User: The target is a response regulator transcription factor from Xanthomonadales, possibly just one domain of it.

Target sequence: MDIVTVLLASPDRTFRLGLRDGLAGVRRFQVISETGTLRQVQVLAAGWNPALIVLDAVWLQAAPDLLSRLSTLRPDSRVMLCADTLSAPEVLAAVEQGVRGCIAKAAPAGTWRRALLAVHEGEVWIPRWLLVEALSDLLQLMPSGWLPTAAQLERLTERQREIVRWVAQGLSNKEIGRRLGISPTTVKTHLHNIFERVGVSGRQRLLVQTGQQQSVA

Starting minibinder: MSFLEYFLEIIEIFKNIKDEEEKEEFAKEFFGDIKKFVDLLEELVENNDNEDMKRFLKVFKSLVDESESED

Backbone model:
Amino acid sequence: MDIVTVLLASPDRTFRLGLRDGLAGVRRFQVISETGTLRQVQVLAAGWNPALIVLDAVWLQAAPDLLSRLSTLRPDSRVMLCADTLSAPEVLAAVEQGVRGCIAKAAPAGTWRRALLAVHEGEVWIPRWLLVEALSDLLQLMPSGWLPTAAQLERLTERQREIVRWVAQGLSNKEIGRRLGISPTTVKTHLHNIFERVGVSGRQRLLVQTGQQQSVA
Amino acid sequence: MSFLEYFLEIIEIFKNIKDEEEKEEFAKEFFGDIKKFVDLLEELVENNDNEDMKRFLKVFKSLVDESESED
């Protein structure tokens, strides 16, 4: 069983001591280096070649290109981002730059151990509530007409509600066609008719009906 | 109650939770339904020009596919 080597990089000494204590006695993990200074992060990552880098998000404001530099310097190292608080935009930006784990500093030691192992094994560790928060924020920016209202859905036939339900469950037009015994093209026609009956035309026009100006650039 | 009404109710309840630990428990409990709704959004925004939603959906699907492999 391979030892997971960790570089622990945060200006927060209390956090570093707490995490080291939470990993003590777990043979799977070894904190091989730690630093409280931003300048040393890249030097220690290069010198120690850690499997994981636990990086405090507080430094990303001062060094916005740090994640890309670490990815270039140590492409085999995976970054776990930690913070007291994270916002959904920050998490999305970090993931786009290759971060595969985001976790609160105050998370219990058991959660930290599971998160570190998951990220080391190539899985993603993003708190579910941050993902739901991001979705909620985006939906809040969309006017209430962005999705069909309950009243609009009530105007659908039972067959049409069935199709909408399957779309909501993630079935493709091909899968819906198989269940109904019709072609995917016929499913598209049904969906077009559903959106027209609900007061929208096609999937791509849902946002236009919200009264918000669409950028046509 | 339609699935869209159900999902919007879930989001409204979530928005009113203040405790982060409670938010996480709620998000975990309903994450299966949230994934289904994200799949619906992906179909709904396929041909629109809302780049923020498209970016979120791409990131979300990537993260879910990588983080929830069962058997």

Expert: Every structure and binding outcome discussed here is computed by a predictive model rather than measured.

User: Binder S69, in helix 3, has no steady contact with the target. Assess whether S69K damages predicted binding.

Expert: It doesn't; predicted binding is stable. The pose shifts, but the lysine finds no lasting partner either, which probably explains why the added charge matters so little. The starting design remains the parent sequence.

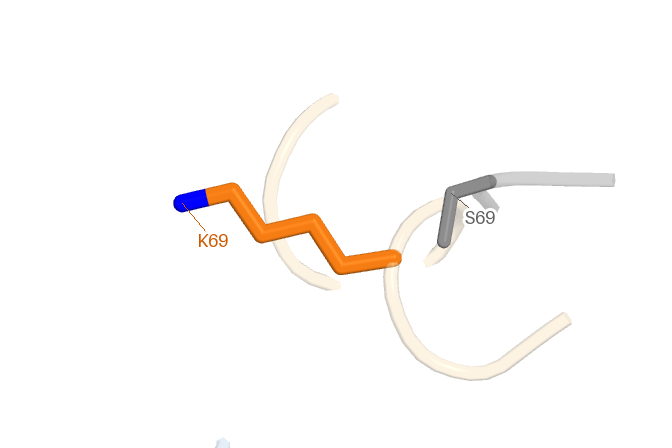
S69K, with no target residue near enough to draw; close-ups show old side chains in gray, new ones in orange and target residues in blue. In every panel, a dashed line is a polar contact in that particular model; the text counts only contacts that most of the models share.

User: Binder N47, in the loop after helix 2, also lacks a steady contact. How does N47F look for binding?

Expert: Promising: predicted binding improves. In a shifted pose, F47 rests against target F195, and binder L44 gains contact with target W146. The ring likely covers a hydrophobic patch that the small, polar asparagine leaves unused. N47F joins the parent sequence.

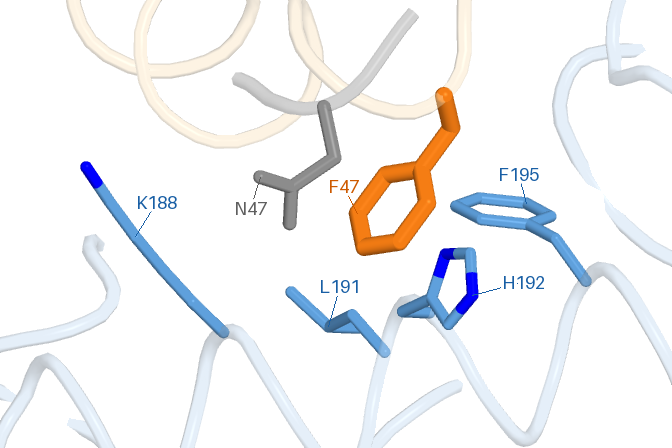
N47F beside target K188, L191, H192 and F195.

User: Binder E24 lies against target P127, R128 and W129, hydrogen bonding to the backbone of the last two. F47 touches target F195, and V59 meets target L92, V95 and E96. Is the E24N/F47L/V59A variant worth pursuing?

Expert: No, it is predicted to bind far worse, and the model cannot place it reliably. Each substitution shrinks a side chain at the interface, so lost hydrogen bonds and lost packing are both plausible, but none can be blamed individually. The parent sequence stays.

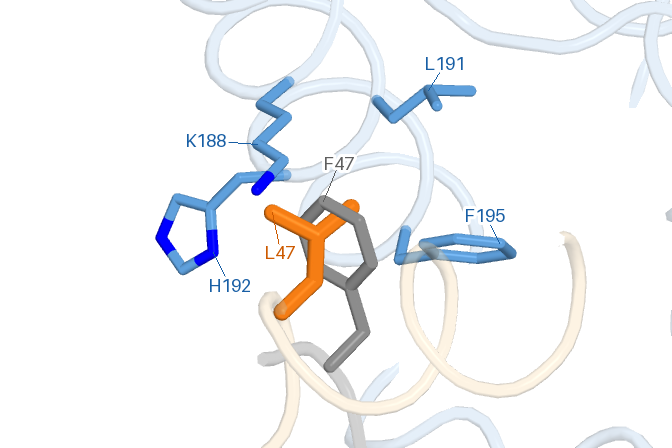
F47L overlaid on the parent's pose, with target K188, L191, H192 and F195.

User: Binder E70, at the end of helix 3, only grazes target E123. True or false: E70Q weakens predicted binding.

Expert: True, the modelled binding becomes weaker. The pose moves, leaving Q70 just brushing target W125, while binder E24, V59 and L63 lose touch with target P127, L92 and V124, respectively. Those losses may account for the drop, though it is unclear why so peripheral a substitution causes them. E70 stays.

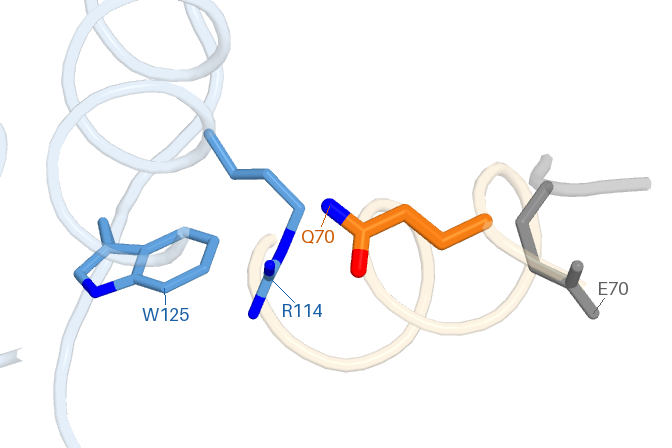
E70Q with target R114 and W125.

User: In binder helix 3, F56 contacts target L92, A134, L135 and L138, F60 contacts target L131, and S67 skims target V124. Assess whether F56Y/F60L/S67L damages predicted binding.

Expert: It doesn't; predicted binding improves. The pose shifts, and Y56 hydrogen bonds to target D137, L60 nestles against L131, A134 and L135, and L67 reaches V124, R128 and L131. Binder V64 also picks up target L131, and E70 bonds to the backbone of target V124. Helix 3 seems to fit the hydrophobic surface better, though this variant cannot show which substitution is responsible. All three enter the parent sequence.

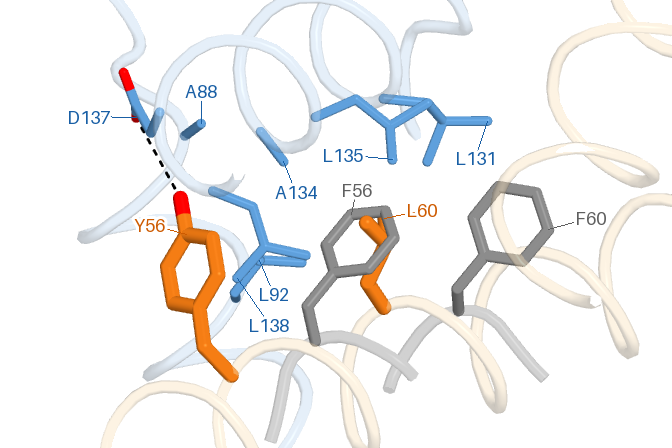
F56Y and F60L among target L92, L131, A134, L135, D137 and L138.

User: Binder F47 now sits against target L191, H192 and F195. How does F47Y look?

Expert: Unremarkable, with predicted binding about the same. Tyrosine keeps those contacts and adds a hydrogen bond to the backbone of target K188, while binder L40 and L67 lose some packing. The ring common to both residues probably does the useful work. F47 is retained.

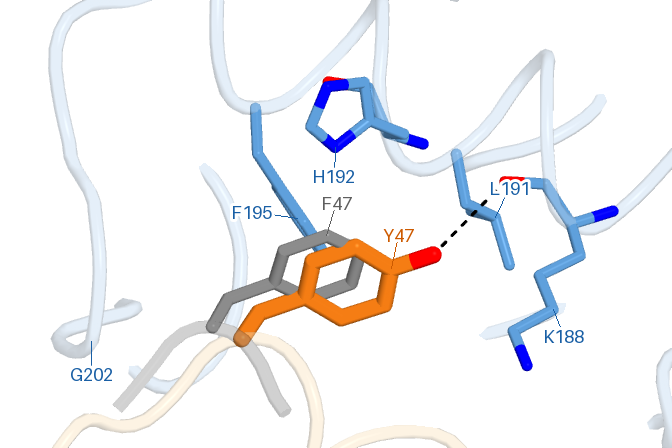
F47Y near target K188, L191, H192 and F195.

User: Next along that binder loop, N48 has only a glancing contact with target W146. Is N48D worth pursuing?

Expert: Not for binding; the prediction is essentially unchanged. D48 merely skirts target G202 and R203, apparently too loosely for its negative charge to benefit from the arginine. The parent sequence keeps N48.

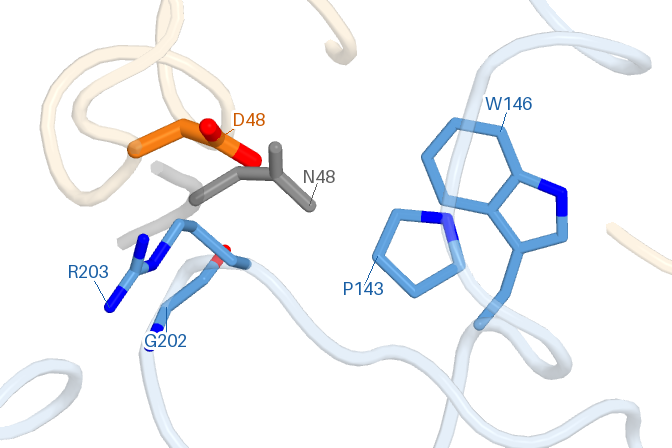
N48D with target W146, G202 and R203.

User: Binder A27, in helix 2, is tucked against target R128 and W129. True or false: A27G weakens predicted binding.

Expert: True, it is predicted to become weaker. Glycine hardly reaches R128 and no longer meets W129, and binder E20 loses that tryptophan too. The alanine methyl probably fills a small space here, and glycine may also destabilize the helix. A27 stays.

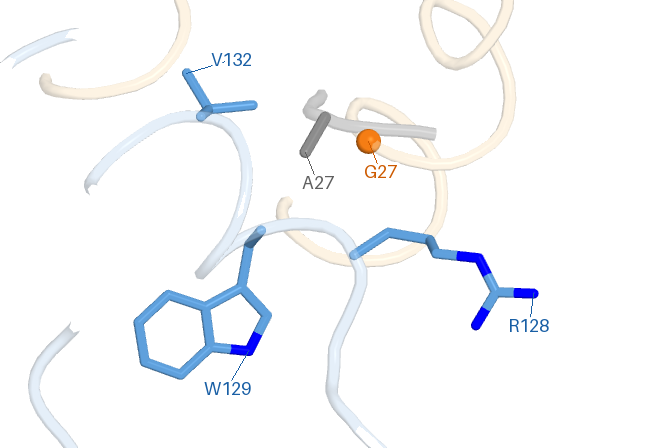
A27G facing target R128, W129 and V132.

User: One helical turn earlier, binder K23 also leans on target W129. Assess whether K23Y damages predicted binding.

Expert: It does; predicted binding suffers badly. Y23 still touches W129, but binder F14 and E20 no longer do. A slender, flexible lysine can share the tryptophan with its neighbors, whereas a rigid ring may crowd them out. K23 is kept.

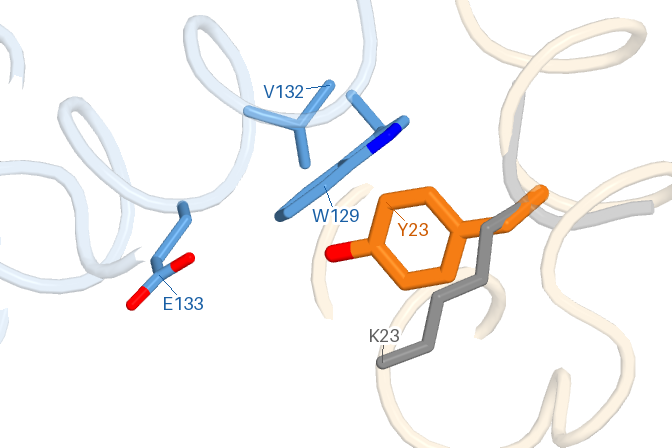
K23Y beside target W129, V132 and E133.

User: Binder L60 contacts target L131, A134 and L135. How does the reversion L60F look?

Expert: Poor; predicted binding deteriorates sharply. Phenylalanine keeps those contacts and adds target L92, but binder Y56 loses target A134 and L138, and V64 loses target L131. The larger ring seems to prop its neighbors away from the surface. This supports a role for leucine in the earlier triple substitution's gain, and L60 stays.

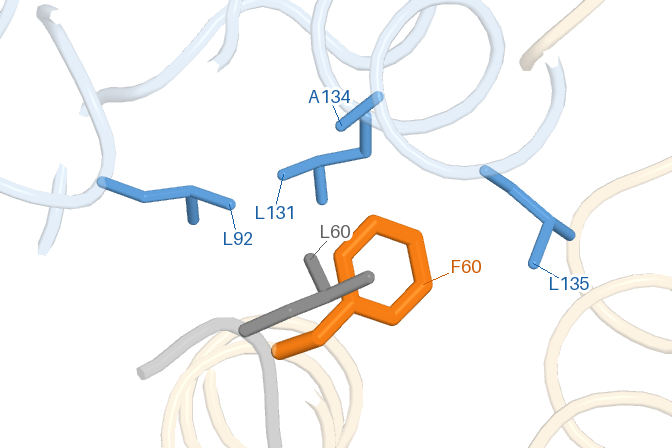
L60F among target L92, L131, A134 and L135.

User: Binder L44, late in helix 2, lies on target W146 and L147. Is L44A worth pursuing?

Expert: Not for binding, which is predicted to stay about level. Alanine still touches W146 and meets target A150 as the pose adjusts. Binder F47 loses target F195, but new contacts, such as binder I34 with target L131, may compensate. The parent sequence keeps L44.

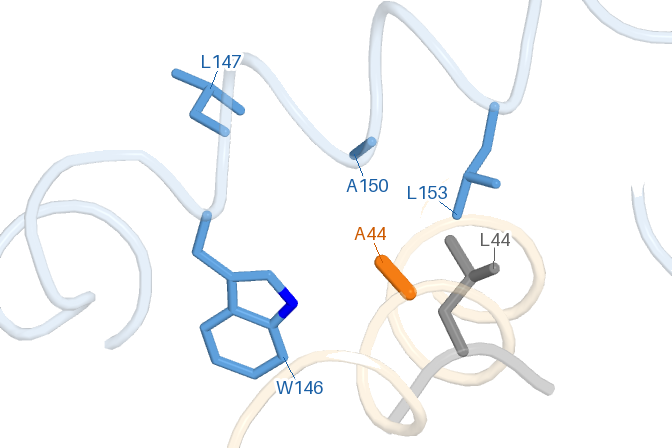
L44A with target W146, L147, A150 and L153.

User: Binder Y56 touches target L92, A134 and L138 and hydrogen bonds to D137. True or false: Y56F weakens predicted binding.

Expert: False; the prediction barely shifts. F56 retains only L92, while binder L63 regains target V95 and binder K23 forms a salt bridge with target E133. The bond to D137 therefore looks dispensable, or at least easily offset. Y56 remains.

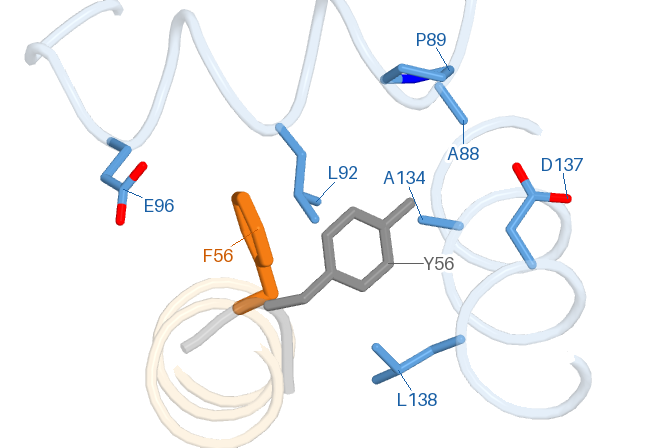
Y56F near target L92, A134, D137 and L138.

User: Binder L67 rests on target V124, R128 and L131. Assess whether L67Q damages predicted binding.

Expert: It doesn't; predicted binding holds steady. Glutamine gives up V124 but still lies along R128 and L131, which suggests that this site accepts a polar side chain of similar reach. The parent sequence keeps L67.

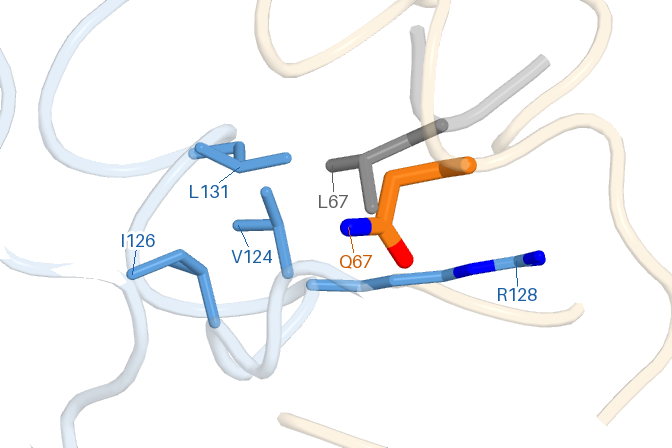
L67Q with target V124, I126, R128 and L131.

User: Binder E29, in helix 2, makes no lasting contact with the target. How does E29K look?

Expert: Promising: predicted binding improves, although K29 has no steady target contact either. Elsewhere, binder S2 and F3 engage target A168 and K36 meets target G170, while L40 and E43 each lose an interaction. Reversing a charge on this acidic binder might act indirectly, but the contacts offer no clear explanation. E29K joins the parent sequence.

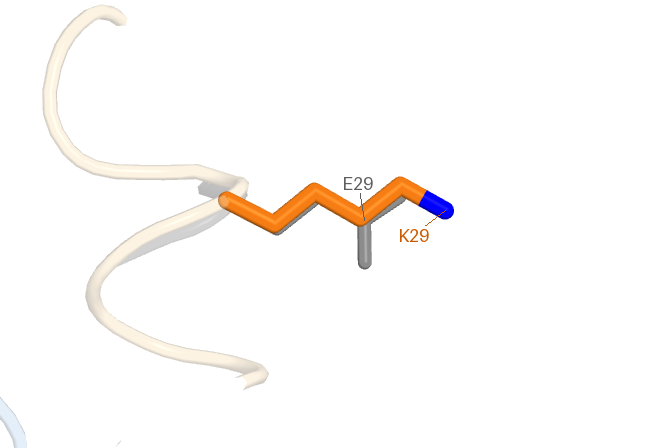
E29K, with no target residue close enough to show.

User: Also in binder helix 2, K28 touches target R128, F31 touches R128 and L131, and K36 touches G170. Is K28P/F31W/K36E worth pursuing?

Expert: No, it is predicted to bind far worse, with no trustworthy pose. Proline can break a helix, tryptophan may be too bulky for the phenylalanine's space, and K36E reverses a charge at the interface. Any of these could contribute, and none is carried forward.

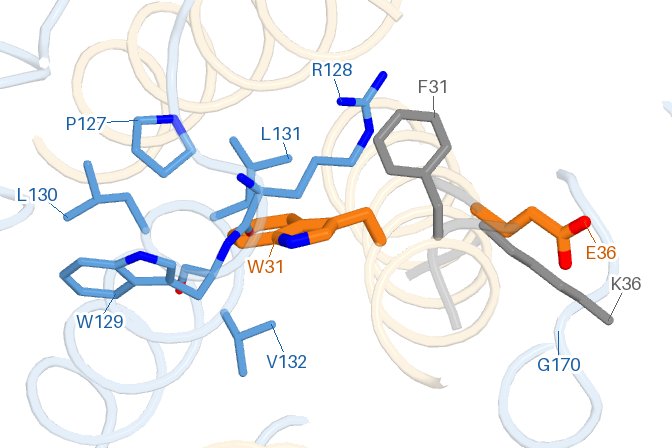
F31W and K36E overlaid on the parent's pose, with target R128, L131, V132 and G170.

User: Binder M53, early in helix 3, contacts target L141 and M142. True or false: M53I weakens predicted binding.

Expert: False; modelled binding hardly moves. Isoleucine keeps both contacts and adds target L138, while binder Y56 loses target P89. Either hydrophobic side chain seems to serve on this nonpolar patch. M53 stays.

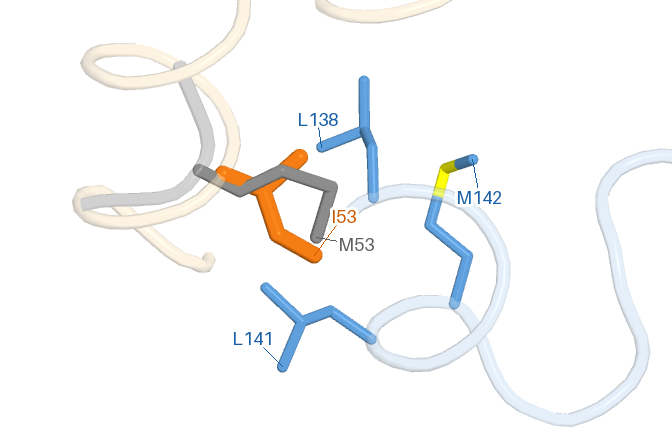
M53I against target L138, L141 and M142.

User: Binder E70 now presses against target E123, close to its negative charge, and hydrogen bonds to the backbone of V124. Assess whether E70Q damages predicted binding in this parent sequence.

Expert: It doesn't; this time predicted binding improves. Q70 keeps the hydrogen bond and lies against both E123 and V124. The neutral amide probably relieves repulsion between the two acids. In the earlier parent, E70 only grazed E123, so there was presumably less to relieve. E70Q is carried forward.

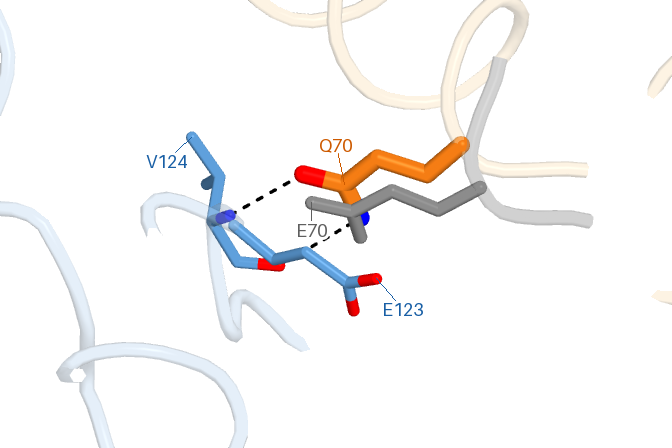
E70Q beside target E123 and V124.

User: Binder K23 still lies against target W129. How does K23Y look in this background?

Expert: Poor; predicted binding again falls steeply. Y23 touches W129, but binder F14, E24 and A27 all lose contact with it. As before, the ring appears to disrupt the group of side chains around the tryptophan. The parent sequence keeps K23.

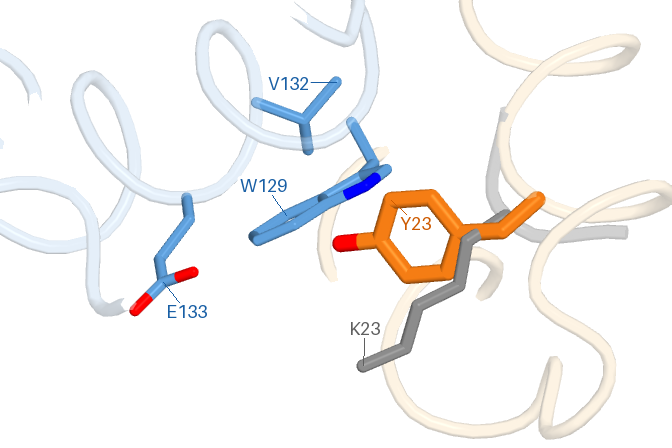
K23Y with target W129, V132 and E133.

User: Which design comes out best overall?

Expert: The one carrying E29K/N47F/F56Y/F60L/S67L/E70Q. It is predicted to bind far better than the starting design, with a confidently modelled interface.

Its sequence: MSFLEYFLEIIEIFKNIKDEEEKEEFAKKFFGDIKKFVDLLEELVEFNDNEDMKRYLKVLKSLVDELESQD

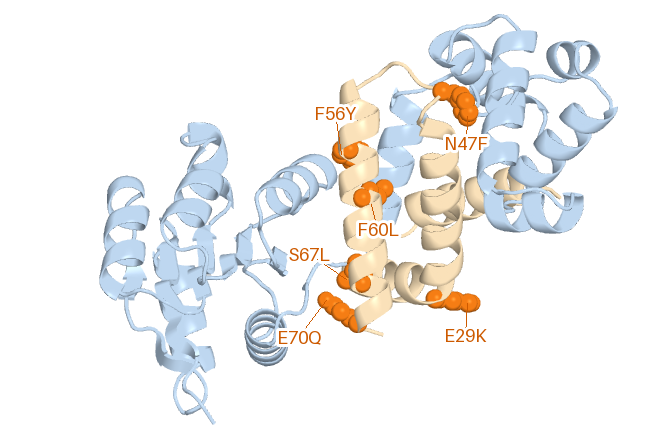
The final complex, with the target in pale blue, the binder in pale orange and side chains that differ from the start as orange spheres.

User: What does this target want from a binder?

Expert: The predictions favor close hydrophobic packing along the target helix running from R128 to L139. Binder F7, F31, I34, F37, L60, L63 and V64 cover target L131, V132 and L135, and size matters: with Y56 and L67 present, position 60 does much better with leucine than phenylalanine. Around target W129, they favor a slender lysine at binder position 23 and alanine over glycine at 27, alongside F14 and the backbone hydrogen bonds made by E24, though those two are not tested alone.

Toward the edges, the predictions favor an aromatic ring at binder position 47, against target L191, H192 and F195, and a neutral glutamine at 70 once that position sits against target E123. Lysine at 29 helps for unclear reasons. Binder positions 44, 48, 53, 56, 67 and 69 tolerate the alternatives tried.

They argue against bulky rings at binder positions 23 and 60, glycine at 27, and the combinations E24N/F47L/V59A and K28P/F31W/K36E. An extra contact or hydrogen bond is not enough to improve predicted binding, especially when the new side chain costs its neighbors their own contacts.